Biochemist: The target is an Hpt domain-containing protein from a Calditrichota bacterium, possibly just one domain of it.

Target sequence: MEIQSILDREELFERLDNDYELLQELIEMFLEDYPSLVSEIESAVASKNSENLKIAAHTLKGSVGNFCAQGAFDAAFVLEQCGSKNDFSQIDVQLVQLRREMEQVETALKALAEEL

Starting binder: NEKELEKELKELIELFIKLFKELAKLFPNEEEFKILQSFYKLALYLIRYFEKSKNNEKTLKRVIRLFARLVYKVRERLKKAKQ

The predicted pose of the binder on its target:
Amino acid sequence: MEIQSILDREELFERLDNDYELLQELIEMFLEDYPSLVSEIESAVASKNSENLKIAAHTLKGSVGNFCAQGAFDAAFVLEQCGSKNDFSQIDVQLVQLRREMEQVETALKALAEEL
Amino acid sequence: NEKELEKELKELIELFIKLFKELAKLFPNEEEFKILQSFYKLALYLIRYFEKSKNNEKTLKRVIRLFARLVYKVRERLKKAKQ
């Protein structure tokens, strides 16, 4: 999987003012932080807590958006909408999609950090 | 200590807001506006990260360092915009 297909690198660098040291720090912080955000989403799904799902998915959406990761952003947005609508009918499928997108983001960010 | 670091972070947040407002008033073009939005979103992310990780001195020092870098970037852009 190519980094460019997961992360919009050109947009990411532009938005961070080509500050590669800042980007490295943000990558490290995100890689430490995102597993707990995903866990919060999974917990909200398991308990069918629509408000917590909305909040946790919104938070993850913002975090992956900072890295211009459109696929993960869209997957988090779908889960946020599930929370907003109290609609758990397709939730297992949406969780699988989120996990797939997050694995790809993690791989892409690790590769990007090594490149920097 | 933690109380001194929290005061430092609060001061950085206040300074960021002041400088950000000054820079935003200079009518940024579309490219500059996207960068300013990114800095703003990063500032919010850092605040949330700090709130999630309270009572962790290492995390607080990291947030302060990154926030100070954002303040520096806004300040430098403001200086150039006023030339």

Structural biologist: All structures and binding effects here are model predictions, and experiments might show something different.

Biochemist: What happens with Y49F, in the binder's second helix?

Structural biologist: Tyr49 rests against the target's Met29 and Asp33. The substitution is predicted to be harmless. Phenylalanine keeps both contacts, so the hydroxyl seems dispensable, although the binder's Tyr45 loses touch with Met29. With nothing gained, the starting sequence remains the working design.

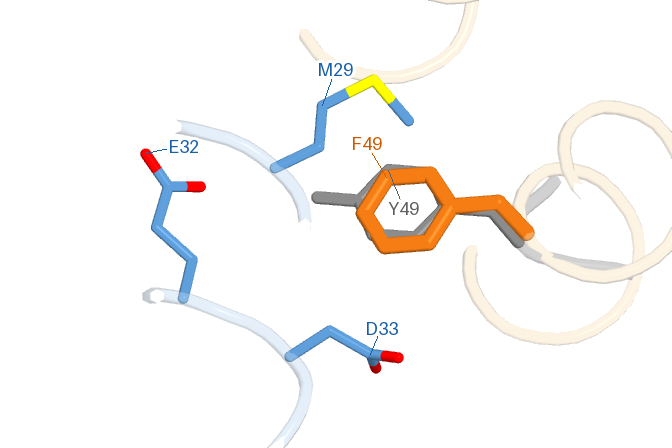
Y49F beside the target's Met29, Glu32 and Asp33, with the old side chain gray, the new one orange and target residues blue. The close-ups each come from a single predicted structure, whose polar contacts are dashed; the text counts only contacts that most of the models share.

Biochemist: And R77D, in the third helix?

Structural biologist: Arg77 forms a salt bridge with Asp17 in a target loop. Predicted affinity falls, and the candidate is dropped. Aspartate finds no lasting partner, and a new bridge from the binder's Lys34 to the target's Glu11 doesn't compensate. The charge reversal probably turns attraction to Asp17 into repulsion.

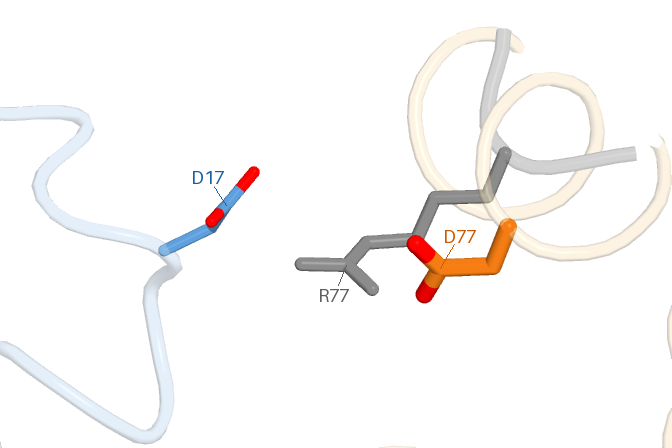
R77D with the target's Asp17.

Biochemist: What about R62H?

Structural biologist: Arg62, also in the third helix, lies against the target's Met29 and pairs with its Glu32. Predicted affinity holds steady, and arginine stays. Histidine keeps the Met29 contact but loses the salt bridge, suggesting that this particular charge pair adds little.

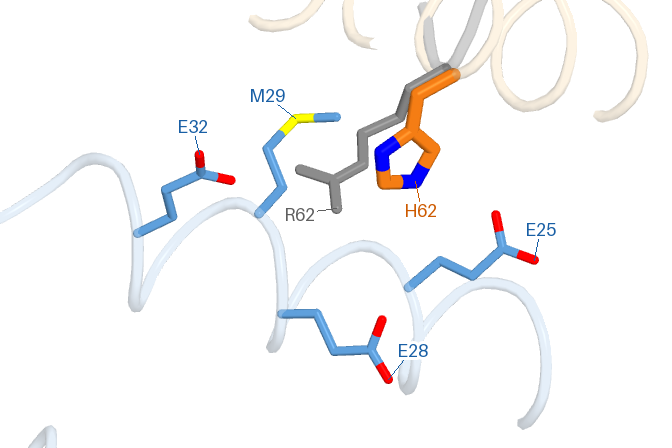
R62H near the target's Glu25, Glu28, Met29 and Glu32.

Biochemist: How does R69L fare?

Structural biologist: Further along that helix, Arg69 bridges to the target's Asp19 and Glu21 and leans on its Leu22. Leucine is predicted to be harmful and isn't kept. It still meets Leu22 but cannot form salt bridges, so hydrophobic contact alone seems a poor trade for positive charge here.

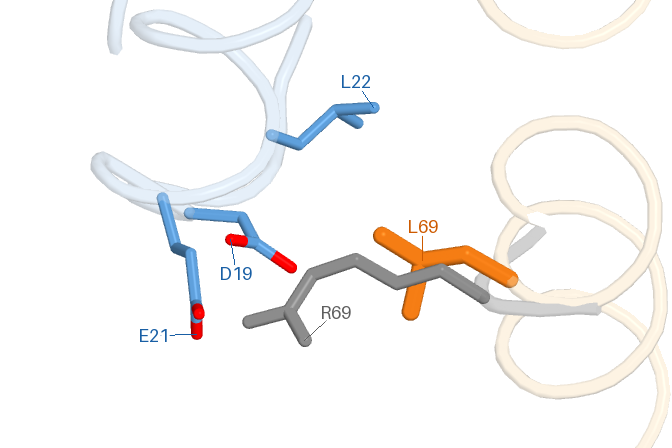
R69L with the target's Asp19, Glu21 and Leu22.

Biochemist: What do F39D and Y45H do together?

Structural biologist: Both sit in the second helix. Phe39 grazes the target's Arg15 and Asp17, while Tyr45 contacts its Met29 and Ser63 and hydrogen-bonds to Asp33. Predicted affinity falls steeply, so neither is adopted. Asp39 only brushes Arg15, and His45 retains just Ser63. Contacts shift elsewhere too: the binder's Lys73 gives up the bridge to the target's Asp19 and reaches Leu16 and the Arg15 backbone. A carboxylate near Asp17 may be unfavorable, but either substitution could be responsible.

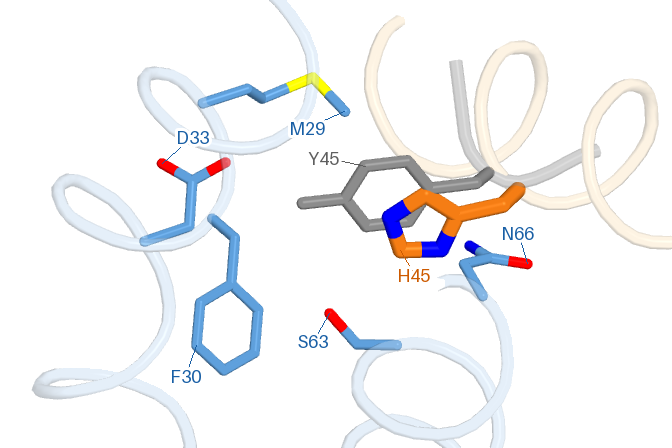
Y45H among the target's Met29, Phe30, Asp33, Ser63 and Asn66.

Biochemist: And I35Y with L66K?

Structural biologist: Ile35, in the second helix, lightly touches the target's Glu14 and Arg15. Leu66, in the third, sits against its Glu25 and Met29. The pair is predicted to be very harmful and is discarded. No reliable binding arrangement emerges, so the new contacts are unknown. Burying lysine's charge against methionine could be costly, as could tyrosine's bulk.

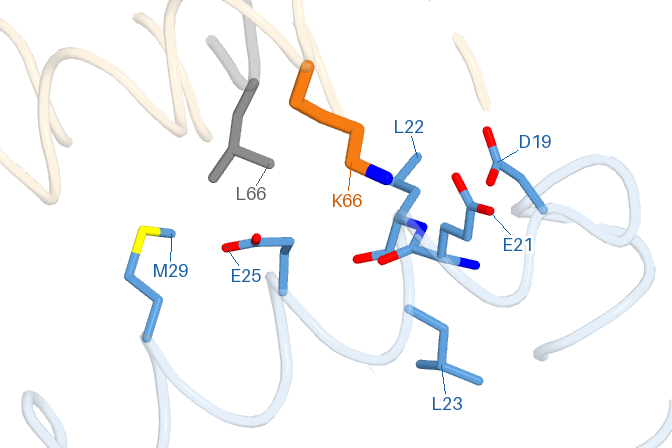
L66K laid onto the earlier design's pose, near the target's Asp19, Glu21, Leu22, Leu23, Glu25 and Met29.

Biochemist: What about I35P?

Structural biologist: This replaces the same isoleucine at the edge of the target's Glu14 and Arg15. Predicted affinity is about level, and the working design stands. Proline settles against the target's Arg15 and Asp17, the binder's Lys34 pairs with Glu11 and Glu14, and its Glu31 no longer lies near the like-charged Glu14. Proline's tendency to strain helices may offset those apparent gains.

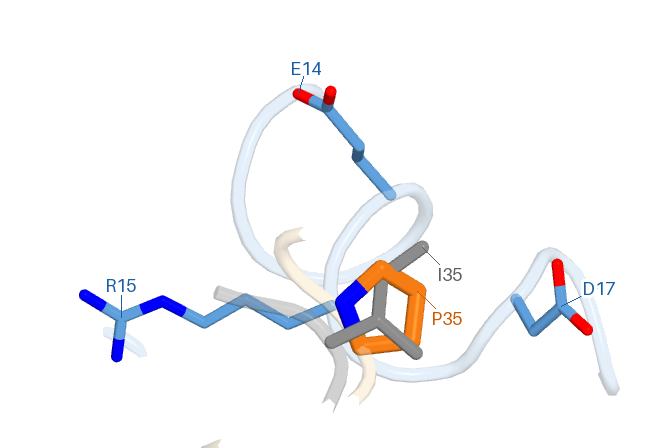
I35P beside the target's Glu14, Arg15 and Asp17.

Biochemist: How do S38R and R48E turn out?

Structural biologist: In the second helix, Ser38 nestles against the target's Arg15 and hydrogen-bonds to its backbone. Arg48 pairs with the target's Asp33 and touches Thr59. There is a large fall in predicted affinity, and both are set aside. Arg38 puts positive charge beside Arg15 without the backbone bond, Glu48 has no stable partner, and the binder's Lys52 loses the target's Asp33 and Ser36. Repulsion is plausible at both sites, though their shares can't be separated.

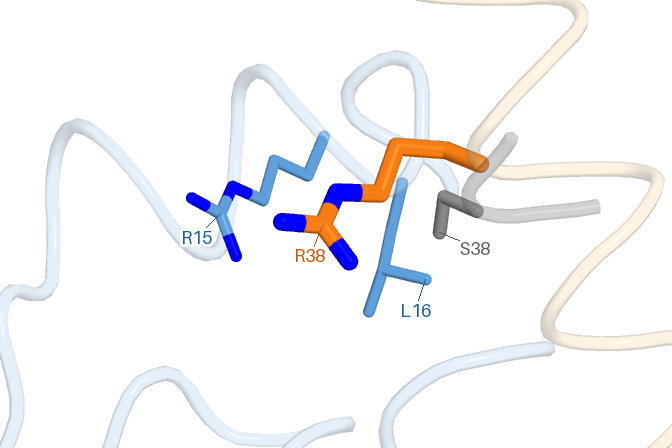
S38R with the target's Arg15 and Leu16.

Biochemist: And K41P combined with R69Y?

Structural biologist: Lys41, in the second helix, just reaches the target's Asn66, while Arg69 holds Asp19, Glu21 and Leu22. Predicted affinity falls sharply, so the candidate goes no further. Pro41 still skims Asn66. Tyr69 touches Asp19 and Leu22 and hydrogen-bonds to Asp19, but the salt bridges vanish. That echoes R69L, although a proline within the helix may do its own damage.

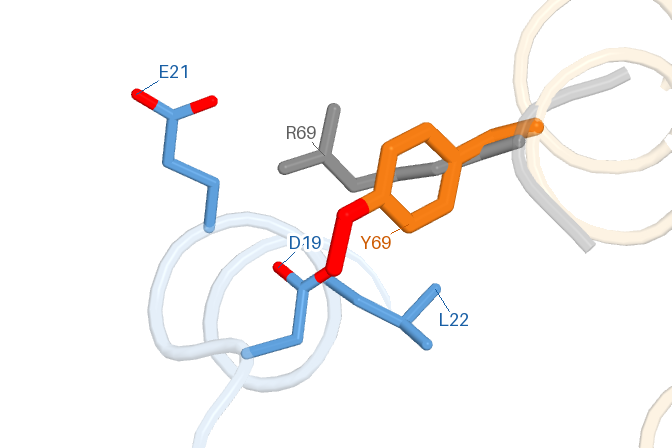
R69Y near the target's Asp19, Glu21 and Leu22.

Biochemist: What does L46Y do?

Structural biologist: Leu46, in the second helix, rests on the target's Met29. Tyrosine is predicted to be harmful, so leucine stays. The ring reaches the target's Leu26 as well as Met29, so the contacts don't explain the loss. Perhaps its bulk or hydroxyl fits this hydrophobic patch poorly.

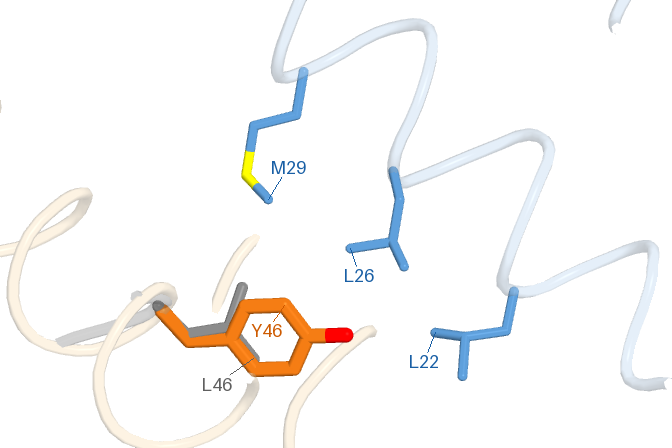
L46Y with the target's Leu22, Leu26 and Met29.

Biochemist: What about R77K?

Structural biologist: Arg77 is the salt-bridge partner of the target's Asp17. Predicted affinity rises, and this candidate becomes the working design. Lysine keeps the bridge and also lies against Asp17, while the binder's Ile35 closes in on Arg15 and Asp17. Taken with R77D, this suggests that positive charge matters and that the slimmer side chain allows a closer fit to the loop.

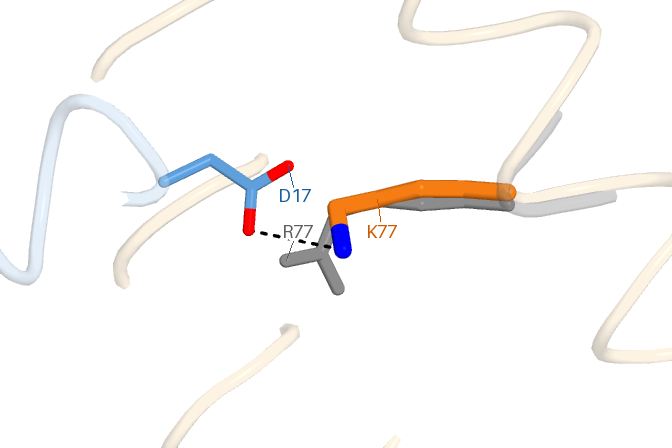
R77K beside the target's Asp17.

Biochemist: With Lys77 in place, how does K73Y fare?

Structural biologist: One helical turn away, Lys73 lies against the target's Asp17 and Asp19 and forms salt bridges with both. Tyrosine is predicted to be strongly harmful and is rejected. It touches and hydrogen-bonds to Asp17, but Asp19 is lost, and the binder's Lys77 no longer fits closely against Asp17. A neutral ring apparently cannot replace a positive charge between these carboxylates.

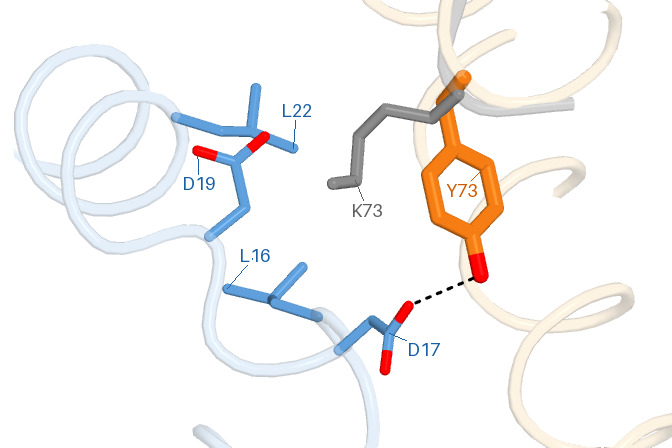
K73Y among the target's Leu16, Asp17, Asp19 and Leu22.

Biochemist: And E51Q?

Structural biologist: Glu51, in the second helix, has no persistent contact with the target. Predicted affinity is essentially unchanged, and glutamate stays. Glutamine makes no steady contact either, so the position is probably too remote for its charge to matter much.

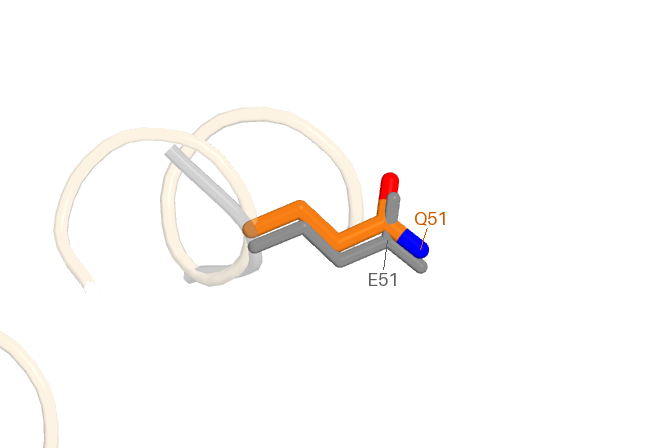
E51Q, with no target residue close enough to be drawn.

Biochemist: What comes of Y45V with R48T?

Structural biologist: In the working design, Tyr45 touches the target's Met29 and hydrogen-bonds to Asp33, and Arg48 rests on Thr59. The pair is predicted to be harmless but, offering no gain, isn't adopted. Val45 meets the target's Gly62, and Thr48 keeps Thr59. The binder's Tyr49 leaves Asp33 and hydrogen-bonds to Ser63, while its Lys52 trades Asp33 and Ser36 for Leu37. This region seems able to rearrange at little cost.

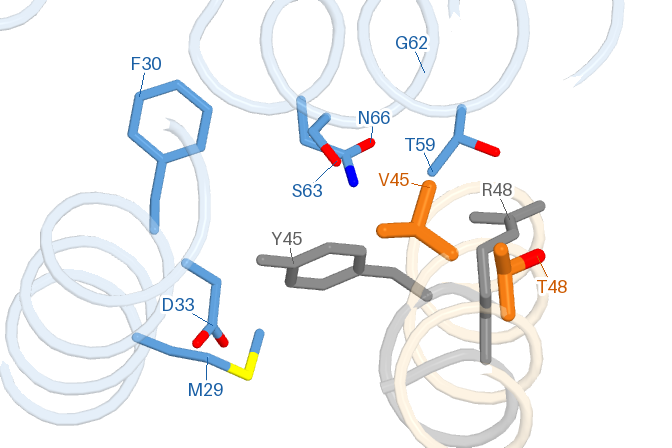
Y45V and R48T near the target's Met29, Phe30, Asp33, Thr59, Gly62, Ser63 and Asn66.

Biochemist: And L42V with Y49V?

Structural biologist: Leu42, in the second helix, contacts the target's Leu26 and Asn66, and Tyr49 covers Met29 and Asp33. Together the substitutions are predicted to be helpful, and both join Lys77 in the working design. Val42 keeps only Leu26, and Val49 only Met29. The binder's Phe39 now presses on Asp17, and its Arg69 shifts from Leu22 toward Glu21, while the Tyr45 bond to Asp33 and the Leu66 contact with Met29 disappear. Smaller side chains may let the helices seat better, but neither valine can be credited alone.

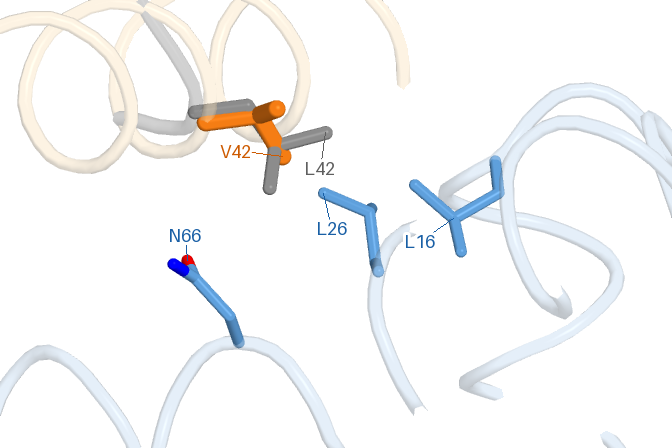
L42V with the target's Leu16, Leu26 and Asn66.

Biochemist: From there, what does R48N do?

Structural biologist: Arg48 now makes only glancing contact with the target's Thr59. Predicted affinity hardly moves, and arginine is retained. Asparagine touches Thr59 just as lightly, which suggests a peripheral position that doesn't need the charge.

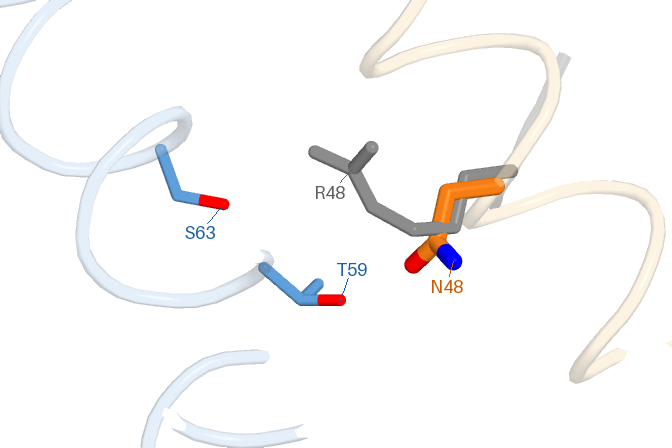
R48N near the target's Thr59 and Ser63.

Biochemist: How about I35L?

Structural biologist: Ile35 sits against the target's Arg15 and Asp17. With leucine, predicted affinity falls, so isoleucine stays. Leucine has the same partners, but the binder's Phe39 loses the target's Leu16, and its Arg62 loses the bridge to Glu32. The different branching may nudge neighboring residues out of position.

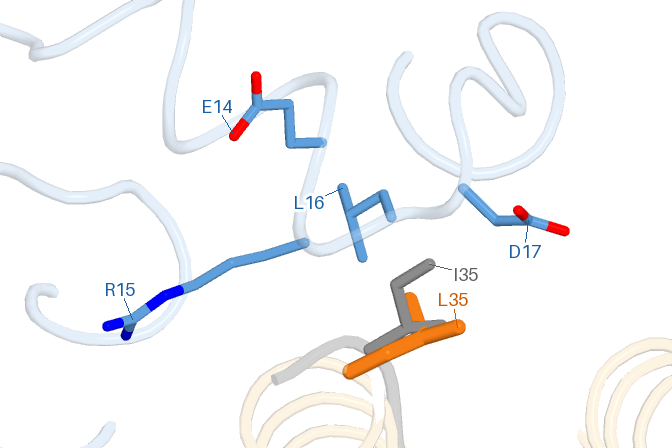
I35L among the target's Glu14, Arg15, Leu16 and Asp17.

Biochemist: And F39K?

Structural biologist: Phe39 lies against the target's Leu16 and Asp17. Lysine is predicted to be severely harmful and isn't kept. It only grazes Asp17, with no salt bridge. The binder's Ile35 also loses Asp17, its Ser38 loses the Arg15 backbone bond, and its Arg62 loses Glu32. The ring probably provides hydrophobic support for this part of the interface, which would also fit the result with F39D and Y45H.

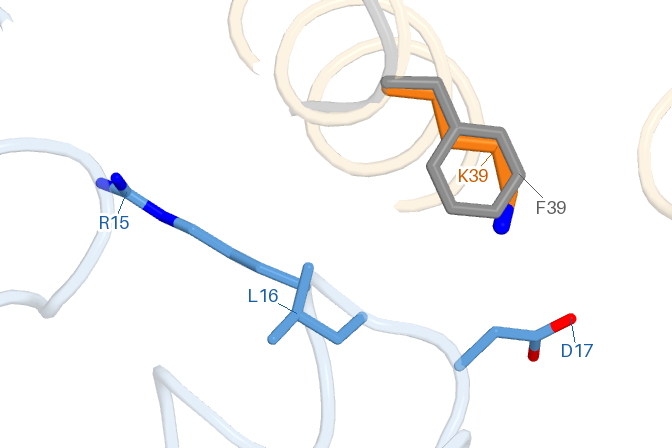
F39K beside the target's Arg15, Leu16 and Asp17.

Biochemist: Which design comes out best overall?

Structural biologist: The one carrying L42V, Y49V and R77K. Its predicted affinity is far above that of the starting binder, and its interface is modelled with confidence.

Final binder: NEKELEKELKELIELFIKLFKELAKLFPNEEEFKILQSFYKVALYLIRVFEKSKNNEKTLKRVIRLFARLVYKVREKLKKAKQ

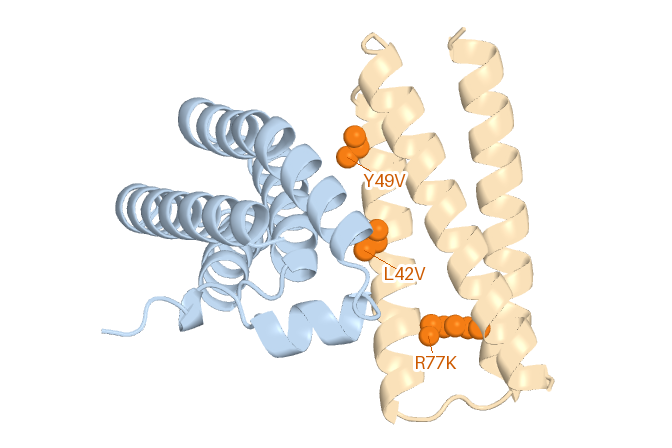
The final complex, with the target pale blue, the binder pale orange and side chains that differ from the start as orange spheres.

Biochemist: So what does this target want from a binder?

Structural biologist: The predictions favor positive charge on the binder's third helix, facing the target's acidic Asp17, Asp19 and Glu21: arginine at 69, lysine at 73, and lysine over arginine at 77. The binder's Arg62 and Arg65 add salt bridges around the target's Glu25, though histidine is tolerated at 62.

On the second helix, they favor modest hydrophobic side chains against the target's Leu26 and Met29, namely Val42, Leu46 and Val49, with the valines supported only as a pair. Along the target's Arg15 to Asp17, they favor the binder's Phe39 and Ile35, with Ser38 supplying a backbone hydrogen bond. Binder positions 48 and 51 look permissive, as does 45 when changed to valine alongside Thr48.

The predictions argue against removing the positive charge at 69 or 73, reversing it at 77, or putting lysine at 39, tyrosine at 46 or leucine at 35. Arginine at 38, lysine at 66 and proline at 41 are suspect too, although each appears only alongside another substitution.